Editing an antibody against the Btk SH2 domain

The target is the SH2 domain of the tyrosine-protein kinase Btk from Drosophila melanogaster.

Target sequence: WYVGDMSRQRAESLLKQGDKEGCFVVRKSSTKGLYTLSLHTKVPQSHVKHYHIKQNARCEYYLSEKHCCETIPDLINYHRHNSGGLACRLKSSP

Starting antibody Fv, numbered sequentially along each chain: VH: QVQLVQSGAEVKKPGSSVKVSCKASGGIFSLIIISWVRQAPGQGLEWMGGINPSIGKANYAQKFQGRVTITADESTSTAYMELSSLRSEDTAVYYCARGGEYGSGRSHLYWGRGTLVTVSS VL: DIQMTQSPSTLSASVGDRVTITCRASEGIDIYVAWYQQKPGKAPKLLIYKADTLQSGVPSRFSGSRSGTEFTLTISSLQPDDFATYYCQQNRGYIYTFGGGTKVEIK

All structures and binding effects here are predicted rather than measured, and they may be mistaken.

The first trial makes the light-chain edit Y32K in CDR-L1, where Tyr32 packs against target Arg58 and hydrogen-bonds to Glu60. Predicted binding is greatly reduced, and the starting design remains the incumbent, the best so far. The variant has no reliable pose, so its contacts cannot explain the loss.

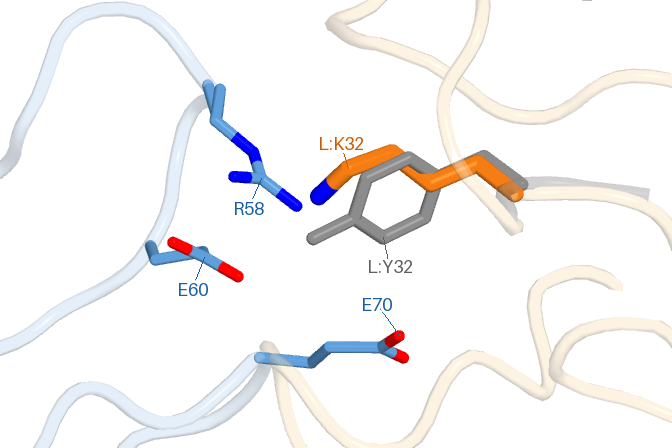
Light-chain Y32K overlaid on the earlier pose, with the old side chain gray, the new one orange and target Arg58, Glu60 and Glu70 blue. Each close-up shows one of several predicted models, with close polar atoms joined by dashes; the text counts only contacts that most of the models share.

The next edit is heavy-chain S30Y in CDR-H1, at a serine resting against target Tyr2. Predicted affinity is lower, and the edit is dropped. No dependable pose emerges, though a ring may be too bulky here.

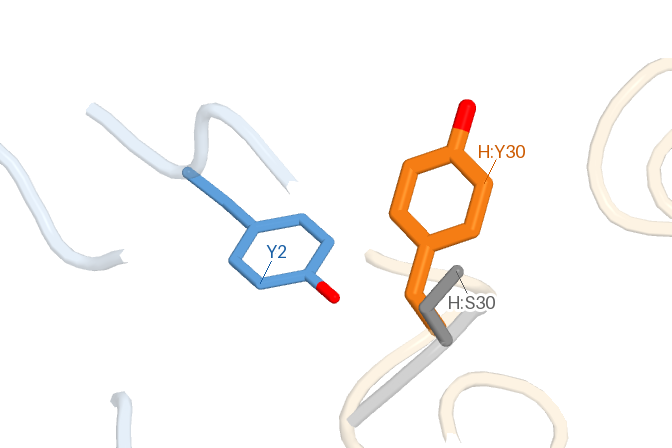
Heavy-chain S30Y beside target Tyr2.

Heavy-chain I55D + light-chain Y32K replaces the CDR-H2 isoleucine lying against target Gly33, along with the tyrosine contacting target Arg58 and Glu60. Predicted binding is sharply reduced, again with an uncertain pose. Since Y32K alone does comparable harm, the aspartate's effect is unknown.

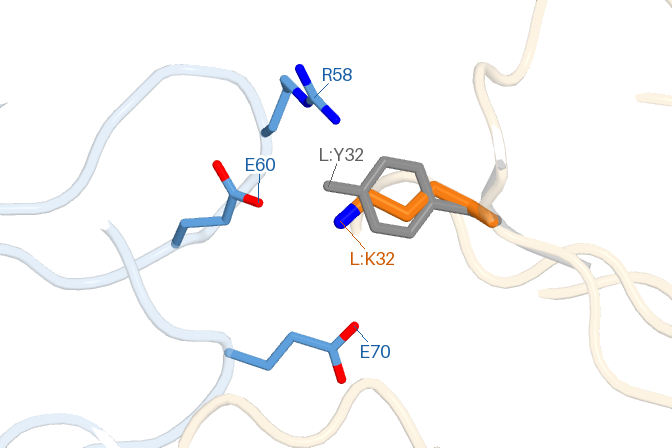
Light-chain Y32K overlaid on the earlier pose, with target Arg58, Glu60 and Glu70.

Heavy-chain R106H + H108L alters CDR-H3. Arg106 hydrogen-bonds to the backbone of target Arg58 and holds Glu70 through packing, a salt bridge and a backbone hydrogen bond, while His108 has no lasting target contact. Predicted binding is improved, and this becomes the incumbent. His106 gives up the salt bridge but keeps the backbone bond to Glu70, packs on target Cys59 and Glu70, and hydrogen-bonds to the Cys59 backbone. A compact ring may fit better here, although Leu108, also without steady contact, could contribute by shaping the loop.

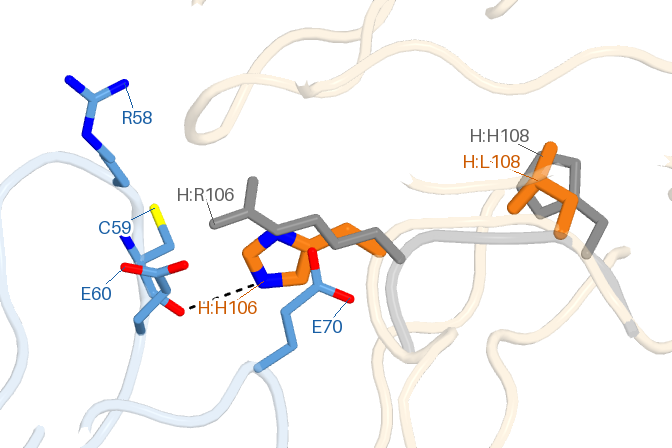
Heavy-chain R106H + H108L with target Arg58, Cys59, Glu60 and Glu70.

In CDR-H2, heavy-chain N52L replaces an asparagine that hydrogen-bonds to target Tyr61 in the incumbent. Predicted affinity is higher, so the leucine is carried forward. It only grazes target Tyr35 and Tyr61, while packing on target Pro73 passes from heavy-chain Glu101 to Leu31. A nonpolar side chain may suit these aromatic neighbors, but such light contacts do not fully explain the gain.

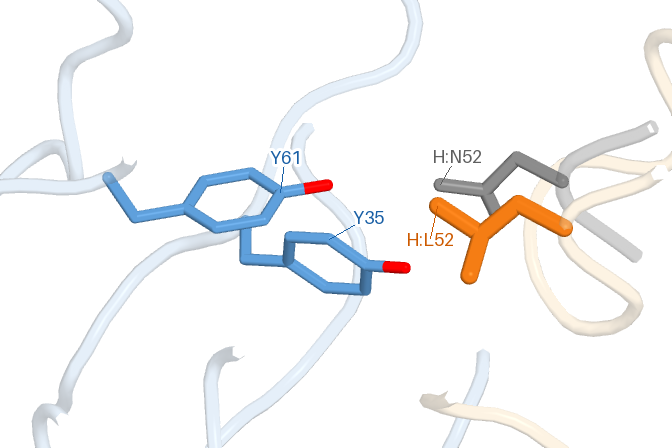
Heavy-chain N52L with target Tyr35 and Tyr61.

Heavy-chain L31S + S54A changes two well-connected residues. Leu31 packs against target Trp1, Tyr2, Tyr35, Ile72 and Pro73, while Ser54 makes a backbone hydrogen bond to target Lys28 and both packs on and hydrogen-bonds to Tyr35. Predicted affinity is much lower. The antibody adopts a different pose, with Ser31 on target Met6 and Ala54 on target Val3. Removing a hydrophobic anchor and a hydroxyl together probably unseats it, though their shares cannot be separated.

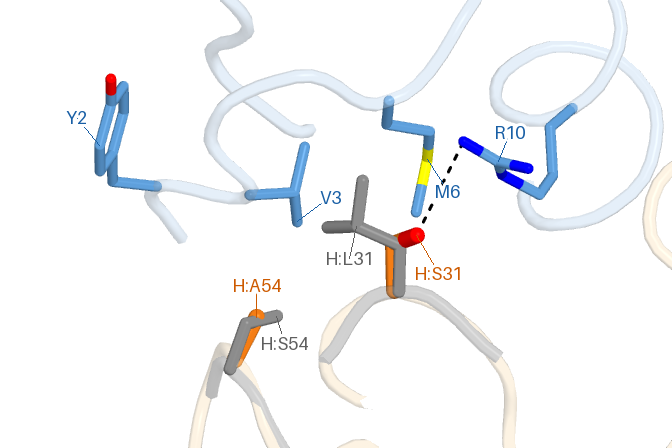
Heavy-chain L31S + S54A, with the old binder overlaid on the new pose near target Tyr2, Val3, Met6 and Arg10.

Heavy-chain G105R adds a side chain to a CDR-H3 glycine whose backbone hydrogen-bonds to target Glu70. Predicted binding is strongly reduced. Arg105 packs on target Glu70 and Thr71 and bonds to the Glu70 backbone, and light-chain Lys50 gains a salt bridge to Glu70. However, heavy-chain Gly103 loses its backbone bond to target Asp74, and His106 loses its Cys59 packing and backbone bond to Glu70. The added side chain seems to distort the loop.

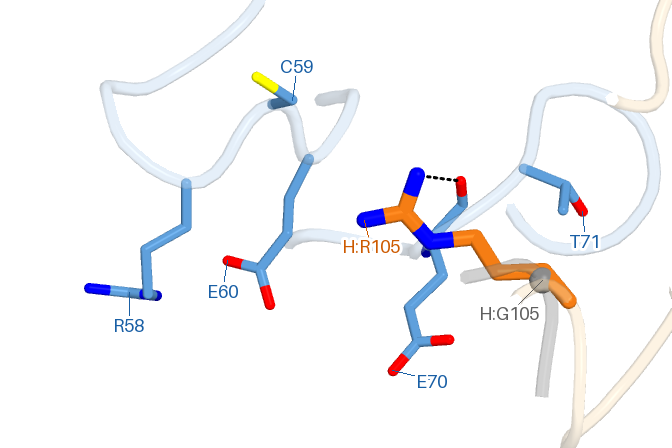
Heavy-chain G105R with target Arg58, Cys59, Glu60, Glu70 and Thr71.

Heavy-chain L31I + light-chain Y94V edits the leucine in the target's hydrophobic patch and a CDR-L3 tyrosine that packs on target Cys59 and hydrogen-bonds to Gln55. Predicted affinity is lower, and neither edit is kept. Ile31 retains the leucine's partners, and Val94 still touches Cys59 but cannot bond to Gln55. That missing bond is a plausible cause, as is the isoleucine's different branching.

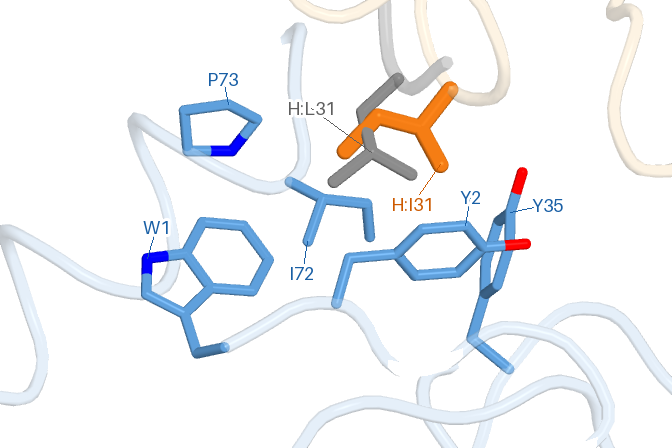
Heavy-chain L31I with target Trp1, Tyr2, Tyr35, Ile72 and Pro73.

Heavy-chain S54I changes only the serine that bonds to target Lys28 and Tyr35. The result is a much lower predicted affinity, with no trustworthy pose. Isoleucine is bulkier and, like the earlier alanine, lacks a hydroxyl, which suggests a need for a small hydrogen-bonding residue.

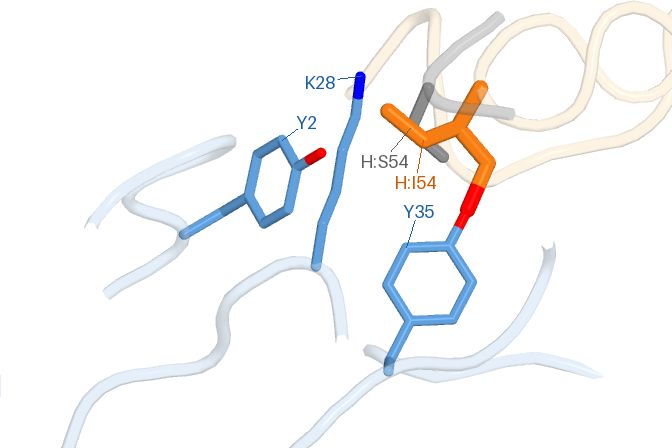
Heavy-chain S54I with target Tyr2, Lys28 and Tyr35.

Heavy-chain G105T returns to the glycine bonded through its backbone to target Glu70. Predicted binding is greatly reduced, and the pose is unresolved. With arginine and threonine both faring badly, the loop probably needs glycine's small size or backbone freedom.

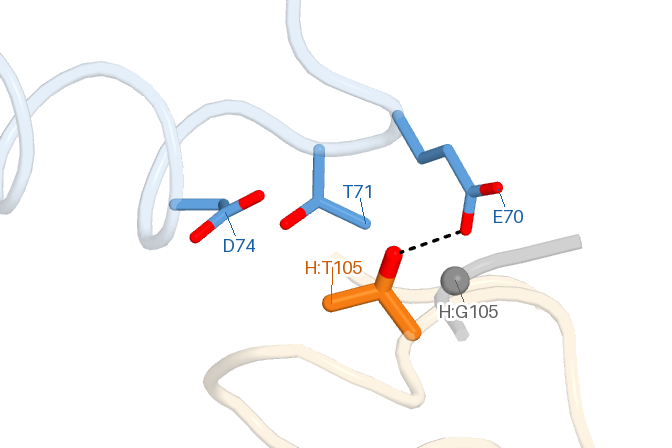
Heavy-chain G105T with target Glu70, Thr71 and Asp74.

Light-chain Y32K is now made on an incumbent carrying heavy-chain R106H + H108L + N52L. Here Tyr32 packs on and hydrogen-bonds to both target Arg58 and Glu60. Predicted binding is improved, making this the new incumbent. Lys32 keeps the packing and forms salt bridges to target Glu60 and Glu70, while light-chain Asp30 gains packing and a salt bridge with Arg58. The earlier Y32K variants still had heavy-chain Arg106, which may have competed for Glu70 and repelled the lysine. An edit's value can depend on its neighbors.

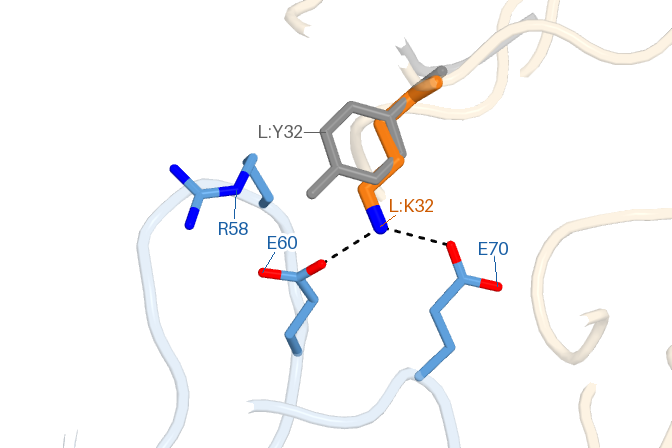
Light-chain Y32K with target Arg58, Glu60 and Glu70.

Heavy-chain L31V shortens the leucine touching target Trp1, Tyr2, Tyr35, Ile72 and Pro73. Predicted affinity is lower. Val31 no longer reaches Trp1 or Ile72, and light-chain Arg92 loses its packing on target Arg58. Leucine's length and shape appear to fill this patch best.

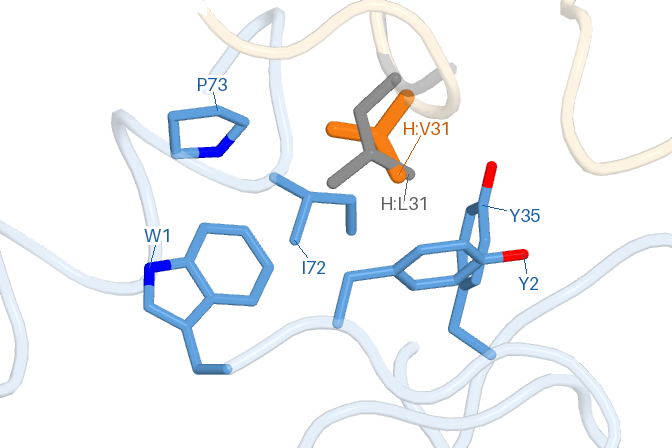
Heavy-chain L31V with target Trp1, Tyr2, Tyr35, Ile72 and Pro73.

Light-chain K32H + R92E replaces the lysine bridging target Glu60 and Glu70 and the CDR-L3 arginine packed against target Arg58. Predicted binding is steeply reduced. Both new residues pack on Arg58, but the lysine's salt bridges vanish and Glu92 forms none. Removing positive charge near the target's glutamates is the likely cost, though neither edit is tested alone.

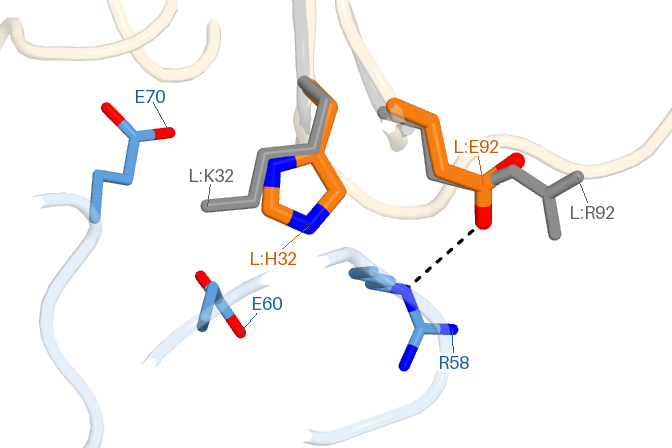
Light-chain K32H + R92E with target Arg58, Glu60 and Glu70.

Heavy-chain H106F swaps the histidine that packs on target Cys59 and Glu70 and makes a hydrogen bond with each. Predicted binding is essentially unchanged, so the incumbent keeps histidine. Phe106 loses the Cys59 bond, retains the other contacts and adds packing on target Glu60. The extra packing may offset the lost bond.

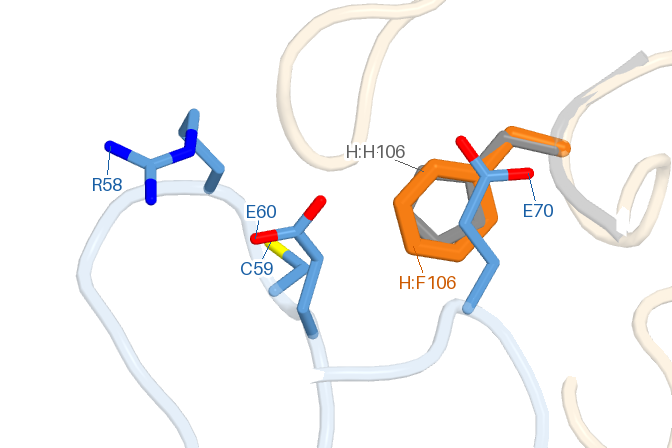
Heavy-chain H106F with target Arg58, Cys59, Glu60 and Glu70.

Heavy-chain S104G + light-chain K50E alters a CDR-H3 serine that just brushes target Glu70 and a CDR-L2 lysine that packs against it. Predicted affinity is far lower, and no convincing pose is found. Glu50 could repel Glu70, and another glycine could loosen CDR-H3; the trial cannot distinguish these.

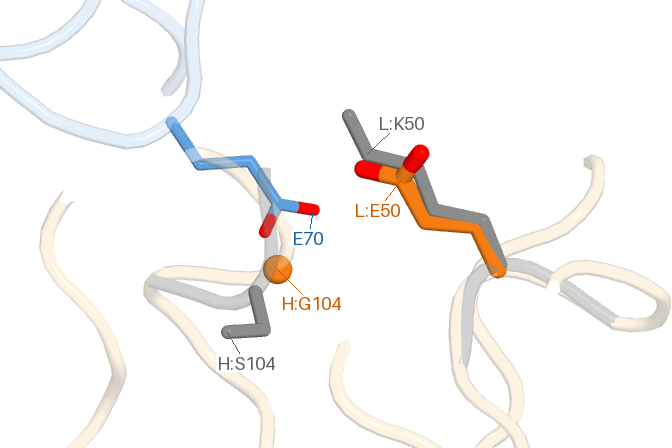
Heavy-chain S104G + light-chain K50E overlaid on the earlier pose, with target Glu70.

Heavy-chain E101D shortens a CDR-H3 glutamate that makes a backbone hydrogen bond to target Thr71. Predicted binding is reduced. Asp101 only skims target Thr71, Pro73 and Asp74. Despite some new contacts with target Glu70, heavy-chain Gly105 loses its bond to that residue, Tyr102 its packing on Asp74, and His106 its bond to target Cys59. Even this conservative edit seems to shift the loop.

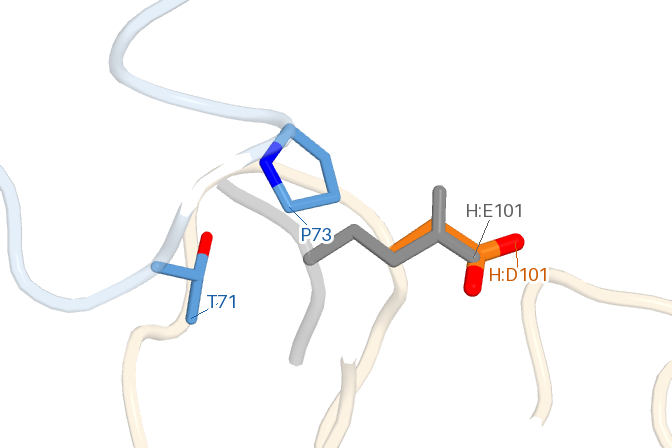
Heavy-chain E101D with target Thr71 and Pro73.

The best design overall carries heavy-chain N52L + R106H + H108L and light-chain Y32K. Its predicted affinity is much higher than the starting design's, and its interface is modelled with confidence.

Final sequence: VH: QVQLVQSGAEVKKPGSSVKVSCKASGGIFSLIIISWVRQAPGQGLEWMGGILPSIGKANYAQKFQGRVTITADESTSTAYMELSSLRSEDTAVYYCARGGEYGSGHSLLYWGRGTLVTVSS VL: DIQMTQSPSTLSASVGDRVTITCRASEGIDIKVAWYQQKPGKAPKLLIYKADTLQSGVPSRFSGSRSGTEFTLTISSLQPDDFATYYCQQNRGYIYTFGGGTKVEIK

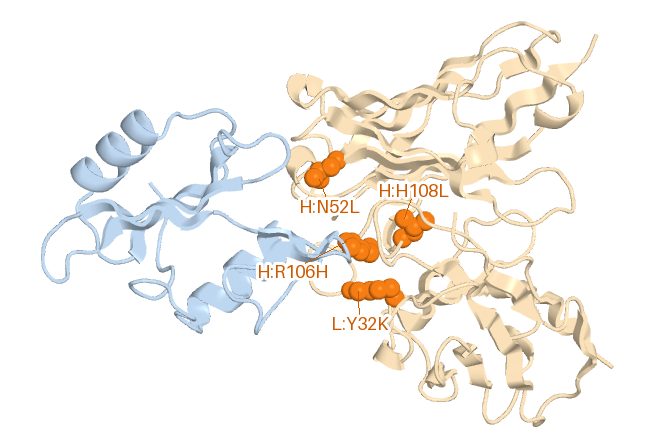
The final complex, with the target pale blue, the binder pale orange and the side chains that differ from the start as orange spheres.

The predictions favor a binder that covers three parts of this target. On the hydrophobic patch of Trp1, Tyr2, Tyr35, Ile72 and Pro73, they favor leucine at heavy-chain 31, supported by small serines at 30 and 54 and leucine at 52. Along target Glu70 to Asn77, they favor a CDR-H3 that preserves its backbone hydrogen bonds, with Glu101, Gly103 and Gly105, and with Tyr102 against the helix. Around target Arg58, Cys59, Glu60 and Glu70, they favor histidine or phenylalanine at heavy-chain 106 and complementary light-chain charges: Asp30 for the arginine and Lys32 for the glutamates. Light-chain Lys50, Arg92 and Tyr94 look worth keeping, though each is changed only in a pair.

The predictions disfavor bulk at heavy-chain 30, 54 or 105, shorter side chains at heavy-chain 31 or 101, and light-chain Lys32 in a design that retains heavy-chain Arg106. Less certainly, they argue against adding acidic residues near the target's glutamates.